Engineer: This site on plasmid stabilization system protein RelE/ParE family, from Parabacteroides, mixes positive charges with aromatic and aliphatic side chains. How does a nanobody cover the oily groups without stranding the charges away from water?

The target is: MKIKWSKQAEIVLDEVIQYGELTFGTKATTKLILRIEQCCSLLAIYPRMGNIEPLLCDLDKEYRSWVVHKHYKIIYVIYEAQDEIYIVDLWDTRQEPDKLILFK

The starting nanobody is: QVQLVESGGGLVQAGGSLRLSCAASGFTFSDGDMWWYRQAPGKEREWVAAIYSDDGGTWYADSVKGRFTISRDNAKNTVYLQMNSLKPEDTAVYYCNVWYVTESLTLEDYWGQGTQVTVSA

Backbone model:
């Protein structure tokens, strides 16, 4: 399957990278980026690897999540007809669920 | 040189338990994200479980959730897969896999040779 990122998820990713470089340094931030890339590559092969996200189970789509770091998870949807995995958000698990882009 | 060696496979009756081990060498084990996959005859390889290096976060395929537990012992450079309530459909070759970021900031991955698990009805 192809991986597509929403514009908002790309913005959040850029913010996470900037914060990480300033706070934890380039090496730690690069490891996070590479893990995110690896997880996306695995999702393209194994789309259902991420669990159905309990905090989003009442919404109109089947949102799934995959933890990429102790504080971050990818929120995504599988579009079978388009052969596509759509990355909706990169969520900081320390934030309240109402901070997710889907509720803003 | 990186090596992953799986062990603990065998023949077990349905409802039984096995514990798989994956002994790792040739890299800084505490930096490796460790994965278990399985492949049944005539089927594609499927993901089973993962454990991350940084905080030991664990993830499971829906088909094994609640029955399988992945763990790691960084002192022994070993990853485990505790498999409980085994079913005939769990019959497969189980593979250990590692992903890690080198000091030169490149992503590398390696596979073990696999261990056979056979669950009889």
């Amino acid at each position: 399957m192809k991986i597509k990122w929403s514009k908002q998820a790309e913005i959040v990713l850029d913010e996470v990278i900037q914060y990480g470089e300033l706070t934890f340094g380039t090496k730690a931030t690069t490891k996070l980026i590479l893990r995110i890339e690896q997880c996306c590559s695995l999702l393209a092969i194994y789309p259902r690897m991420g669990n159905i996200e309990p905090l989003l189970c009442d919404l109109d789509k089947e949102y799934r999540s995959w933890v990429v770091h102790k504080h971050y998870k990818i929120i995504y949807v599988i579009y079978e007809a388009q052969d596509e995995i759509y990355i909706v958000d990169l969520w900081d698990t320390r934030q309240e669920p109402d901070k997710l882009i889907l509720f803003k | 040189q990186v090596q992953l060696v799986e062990s603990g496979g065998g023949l077990v009756q349905a409802g039984g338990s096995l514990r798989l081990s994956c002994a790792a060498s040739g890299f800084t084990f505490s930096d490796g994200d460790m994965w278990w996959y399985r492949q049944a005859p005539g089927k594609e390889r499927e993901w089973v479980a993962a454990i991350y290096s940084d905080d030991g976060g664990t993830w499971y395929a829906d088909s094994v959730k609640g029955r399988f537990t992945i763990s790691r012992d960084n002192a022994k450079n070993t990853v485990y897969l505790q498999m409980n309530s085994l079913k005939p459909e769990d019959t497969a070759v189980y593979y250990c896999n590692v992903w890690y970021v080198t000091e030169s900031l490149t992503l590398e991955d390696y596979w073990g040779q696999g261990t056979q698990v056979t669950v009889s009805a």

Analyst: However plausible they sound, all structures and binding effects here are computed, not measured.

Engineer: Each step mutates the running best, initially the starting nanobody. Its CDR2 residue Y52 lies against target R35 and V68 and hydrogen-bonds to target W66 and the V67 backbone. Could Y52R boost affinity?

Analyst: No, it is predicted to reduce binding. No reliable pose emerges, but arginine may be a poor substitute for a ring beside positive target R35.

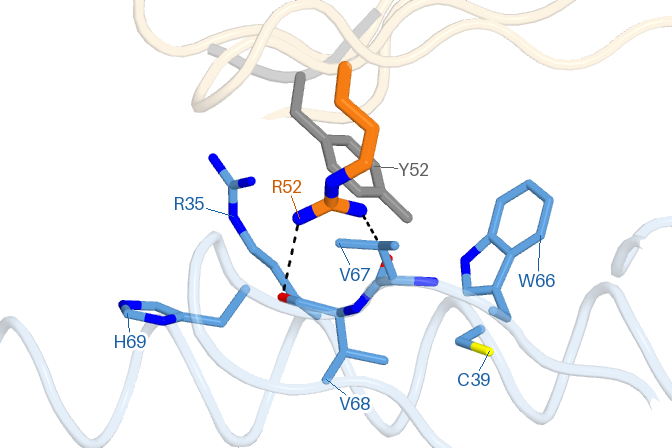
Y52R near target R35, W66, V67 and V68, with the old side chain gray, the new one orange and target residues blue. Here and below, any dashes link polar atoms that lie close in one sampled model; a bond that most other predictions lack is treated as absent in the text.

Engineer: In CDR1, D33 forms a salt bridge with target R35. Could D33K weaken the interaction?

Analyst: Yes, it is expected to weaken it greatly. The variant cannot be placed confidently; reversing the charge presumably turns attraction into repulsion.

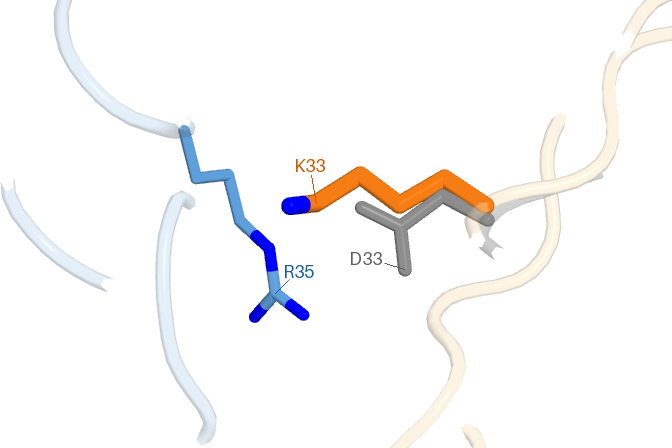
D33K overlaid on the earlier pose, beside target R35.

Engineer: CDR2's S53 grazes target R35 and D54 pairs with it, while CDR3's E103 pairs with target K27. Up, down or flat: how do S53H, D54E and E103I together affect binding?

Analyst: Flat, by prediction. H53 still grazes target R35 and E54 keeps the salt bridge. I103 finds no steady partner, and binder Y52 leaves target V68. The bridge to target K27 seems dispensable in this combination.

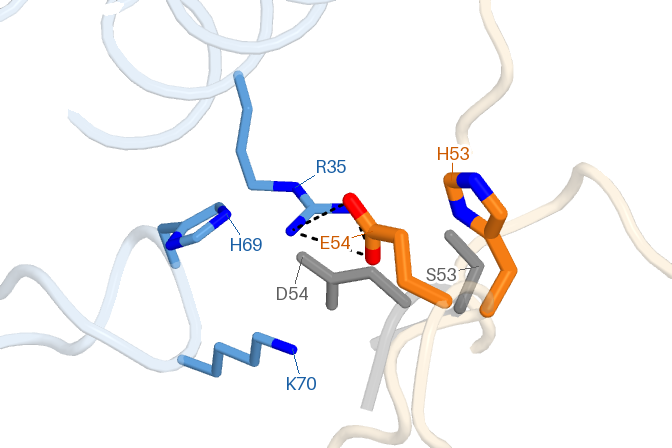
D54E and S53H near target R35, H69 and K70.

Engineer: W59 in CDR2 rests on target W66 and V67. Could W59V improve binding?

Analyst: No, predicted binding falls. The pose is uncertain, but valine probably cannot replace the broad indole surface.

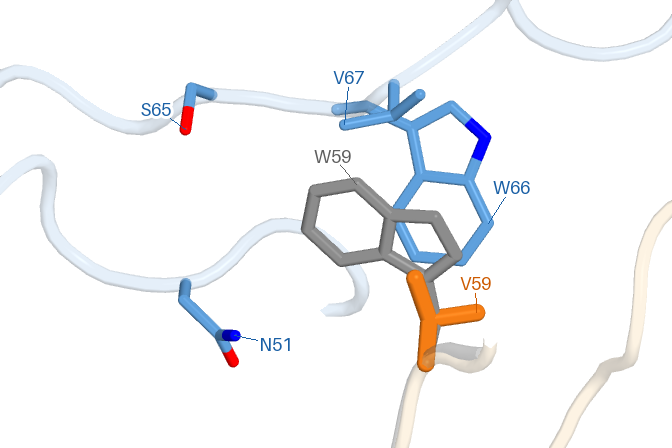
W59V overlaid on the earlier pose, near target W66 and V67.

Engineer: Binder D54 pairs with target R35. In CDR3, V101 contacts target K31 and L34, and L105 contacts target K27 and T30. Could D54V, V101Y and L105G weaken the interaction?

Analyst: Yes, a large loss is predicted, with no dependable pose. Lost charge, crowding and lost packing could each contribute, and this step cannot separate them.

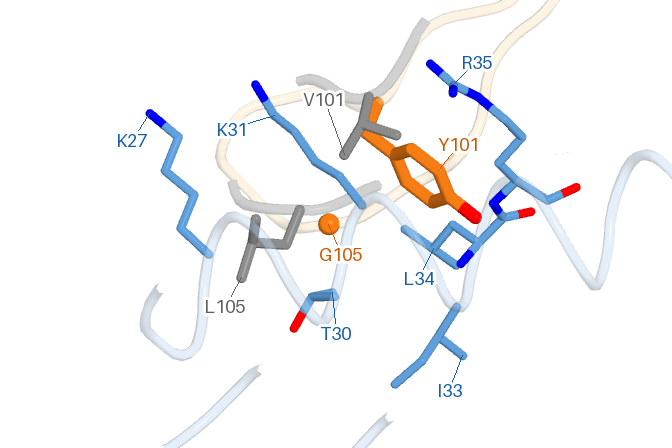
V101Y and L105G overlaid on the earlier pose, near target K27, T30, K31 and L34.

Engineer: Y52K replaces the ring lying against target R35 and V68. Up, down or flat?

Analyst: Sharply down, in the prediction. The geometry is unresolved, though lysine plausibly sacrifices ring packing while bringing like charges together.

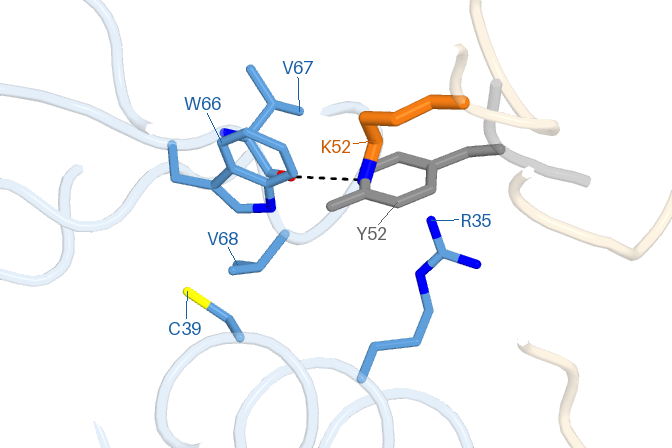
Y52K near target R35, W66, V67 and V68.

Engineer: Could L105M, changing the leucine against target K27 and T30, boost affinity?

Analyst: No, binding is expected to stay level. Methionine keeps both contacts, and binder E103 loses its bridge to target K27 without evident cost.

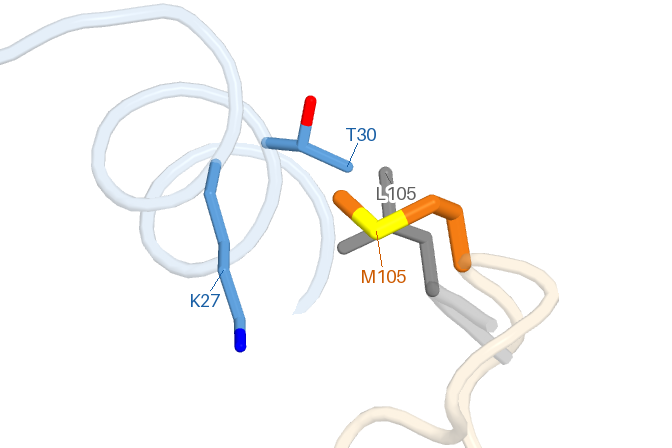
L105M beside target K27 and T30.

Engineer: V101E puts an acid where valine meets target K31 and L34. Could it weaken binding?

Analyst: Yes, it is predicted to. E101 keeps only target L34. Binder E103 and L105 lose target K27, and framework K65 loses its hydrogen bond to target N51. A carboxylate beside leucine may unsettle the loop.

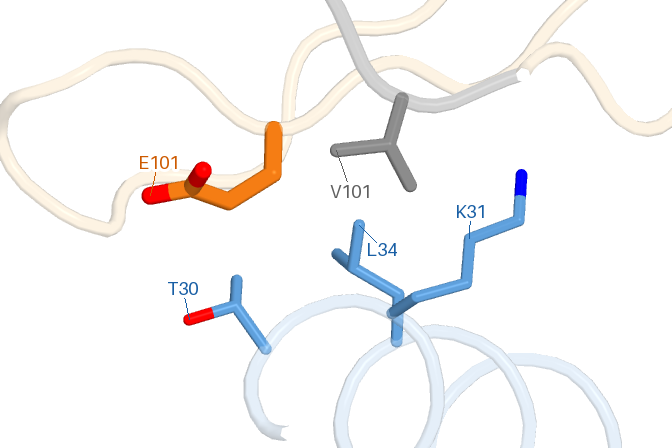
V101E near target T30, K31 and L34.

Engineer: CDR3's W99 leans on target Q38. Is W99S up, down or flat?

Analyst: Flat, as modelled. Serine hardly reaches target Q38, suggesting that this ring contact contributes little.

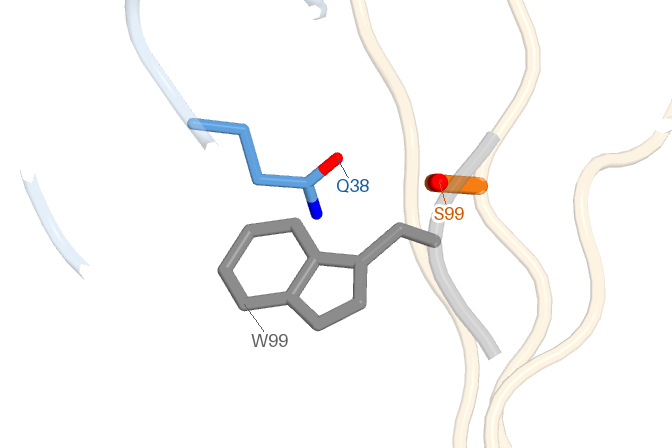
W99S beside target Q38.

Engineer: Could L105I, reshaping the side chain against target K27 and T30, strengthen binding?

Analyst: No, computed binding stays similar. Isoleucine only brushes target T30, so leucine's contacts appear modest in value. The starting nanobody remains the running best.

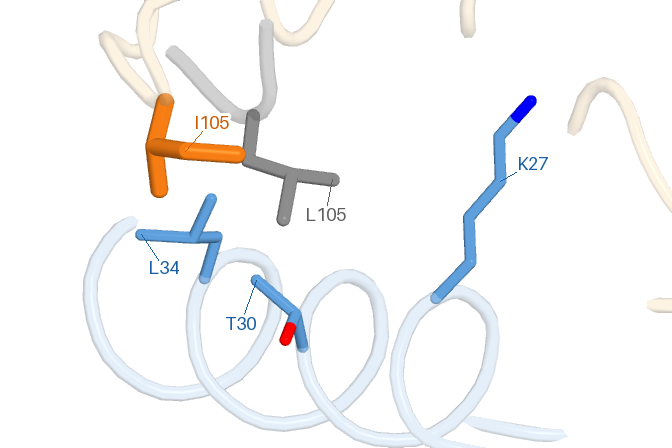
L105I near target K27, T30 and L34.

Engineer: G57 in CDR2 has no steady target contact. Could G57R weaken the interaction?

Analyst: Unlikely; it is predicted to strengthen it. Arginine reaches target V67, although binder D55 loses target K70. The arginine's long hydrocarbon stem probably adds packing that glycine cannot offer. G57R joins the running best.

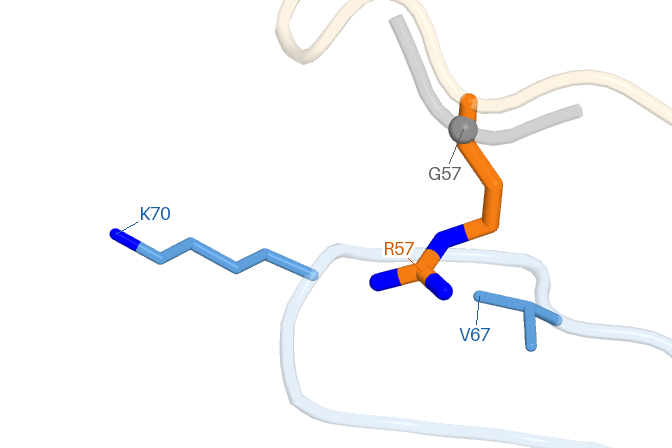
G57R near target V67 and K70.

Engineer: Y52I removes the ring against target R35 and V68, along with its hydroxyl. Up, down or flat?

Analyst: Far down, by prediction, with no trustworthy pose. Isoleucine is neutral, so added charge cannot explain every loss here; tyrosine's shape and hydrogen bonding probably matter.

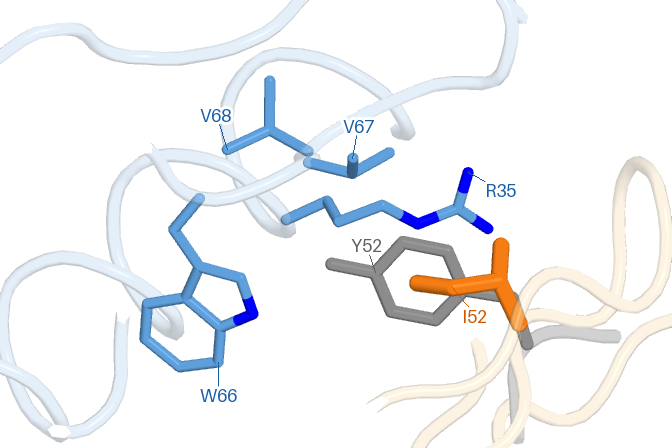
Y52I near target R35, W66, V67 and V68.

Engineer: Y52F keeps a ring where tyrosine hydrogen-bonds to target W66 and V67. Could it boost affinity?

Analyst: No, it is expected to reduce binding. Phenylalanine still meets target R35 and V68 but makes neither hydrogen bond, which suggests that the hydroxyl matters. Other contacts shift too: framework Y37 leaves target Y46, and binder W35 and W47 leave target W66.

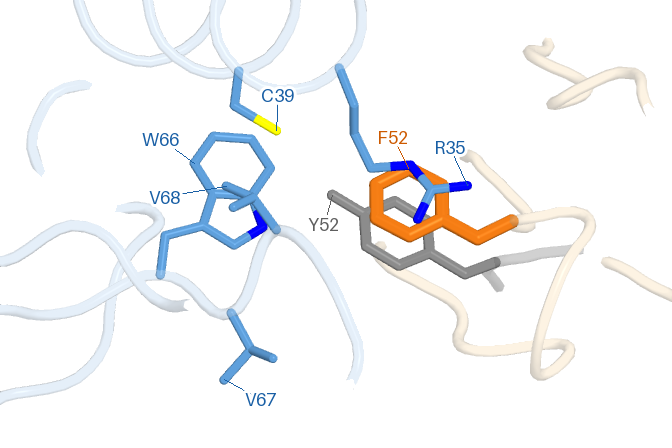
Y52F near target R35, W66, V67 and V68.

Engineer: Binder D33 and Y52 both engage target R35, and R57 touches target V67. Could D33F, Y52W and R57G weaken binding?

Analyst: Yes, as modelled, they do. F33 meets target W66, W52 meets target R35 and H69 without tyrosine's hydrogen bonds, and G57 has no steady partner. Target R35 loses its bridges to binder positions 33 and 54, a plausible cost, though no single mutation can be blamed.

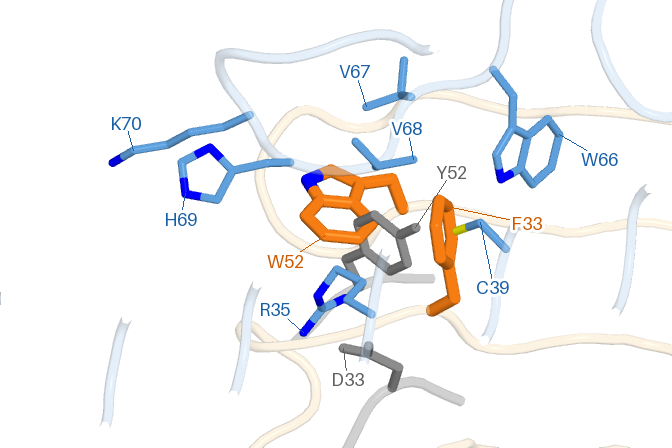
Y52W and D33F near target R35, W66 and H69.

Engineer: In CDR3, E103 pairs with target K27, L105 touches target K27 and T30, and L107 touches target L34. Are E103G, L105W and L107Y together up, down or flat?

Analyst: Up, as computed, and all three enter the running best. W105 covers target T30 and I33, while G103 skims target T30 and Y107 skims target L34. Binder D33 gains a bridge to target K31, and W99 gains target K31 and L34. The loop may fit the helix better, but the credit belongs to the set.

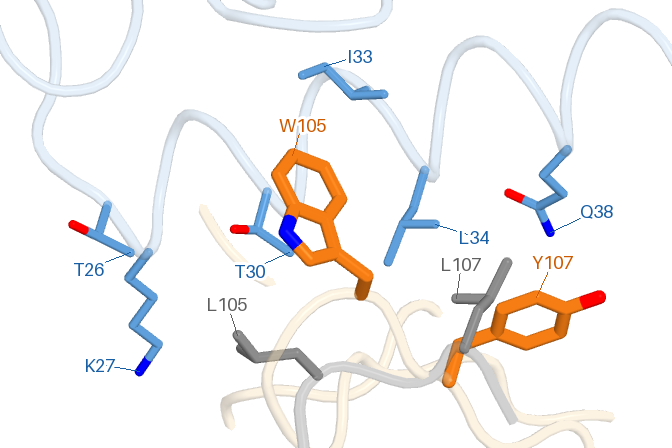
L105W and L107Y near target T30, I33, L34 and Q38.

Engineer: Binder S53 now hydrogen-bonds to target K31. Could S53L boost affinity?

Analyst: Yes, it is predicted to boost binding, and it is carried forward. Leucine has no steady target contact. Binder Y107 settles onto target L34 and Q38, while W99 loses target K31 and L34, and Y52 loses its bond to target V67. These exchanges do not clearly explain the gain.

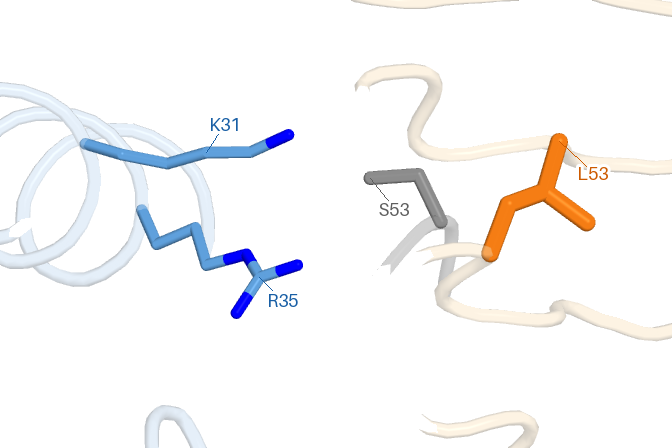
S53L near target K31 and R35.

Engineer: Binder D33 bridges target K31 and R35, Y52 engages target R35 and W66, and Y107 contacts target L34 and Q38. Could D33E, Y52F and Y107V weaken the interaction?

Analyst: Yes, a steep drop is expected, and no convincing pose emerges. Y52F is unfavorable alone in an earlier design; the longer acid and smaller residue at 107 may add to that.

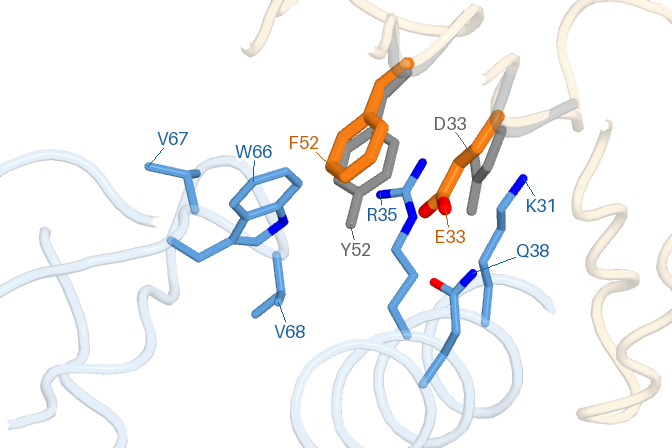
Y52F and D33E overlaid on the earlier pose, near target K31, R35 and W66.

Engineer: Binder R57 lies along target V67. Is R57P up, down or flat?

Analyst: Down, by prediction. Proline loses that contact, and binder W105 loses one with target L34. As with glycine, insufficient reach is a likely reason.

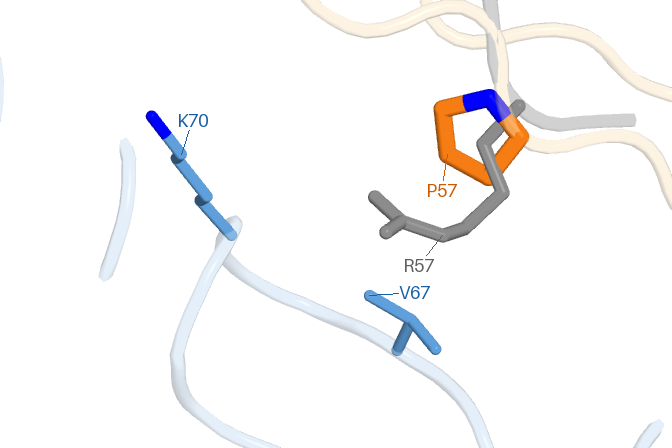
R57P near target V67 and K70.

Engineer: Could W59I, replacing the indole on target W66 and V67, improve binding?

Analyst: No, it is predicted to reduce binding greatly. Isoleucine touches both residues, but amid other shifts framework W47 loses target Y46 and CDR1's D31 loses its bridge to target K27. Taken with valine, this suggests that a small hydrophobic group is not enough.

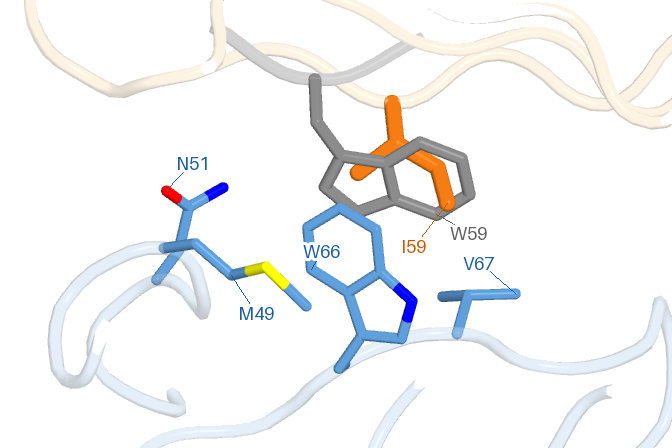
W59I near target M49, N51, W66 and V67.

Engineer: Which design comes out best overall?

Analyst: The one carrying S53L, G57R, E103G, L105W and L107Y. It is predicted to bind far better than the start, with a confidently modelled interface.

Its sequence is: QVQLVESGGGLVQAGGSLRLSCAASGFTFSDGDMWWYRQAPGKEREWVAAIYLDDGRTWYADSVKGRFTISRDNAKNTVYLQMNSLKPEDTAVYYCNVWYVTGSWTYEDYWGQGTQVTVSA

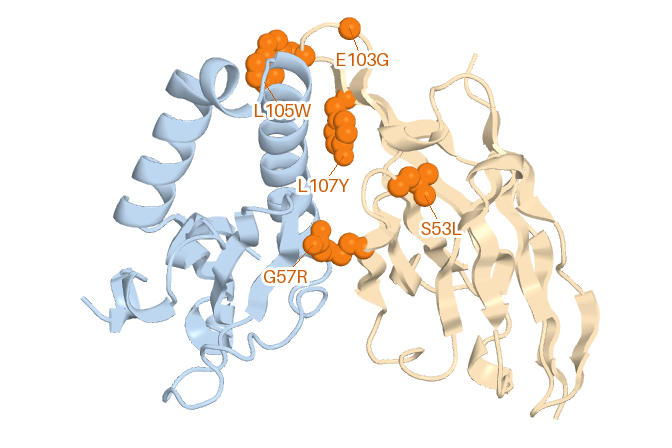
The final complex, with the target pale blue, the binder pale orange and side chains that differ from the start as orange spheres.

Engineer: What does this target want from a binder?

Analyst: The predictions favor acids at binder positions 33 and 54, facing the target's K31 and R35 patch. Along the target strand at W66 and V67, they favor tyrosine at 52 with both ring and hydroxyl, a broad tryptophan at 59 and a long arginine at 57. Binder W35, Y37 and W47 cover the area around target L42, Y46 and M49, though no mutation tests them.

Against the target helix, the favored CDR3 combines G103, W105 and Y107. Leucine at 53 in CDR2 is also predicted to help, for unclear reasons. The predictions argue against positive charge at binder 33 or 52, an acid at 101, proline at 57, and small branched side chains in place of the rings at 52 and 59.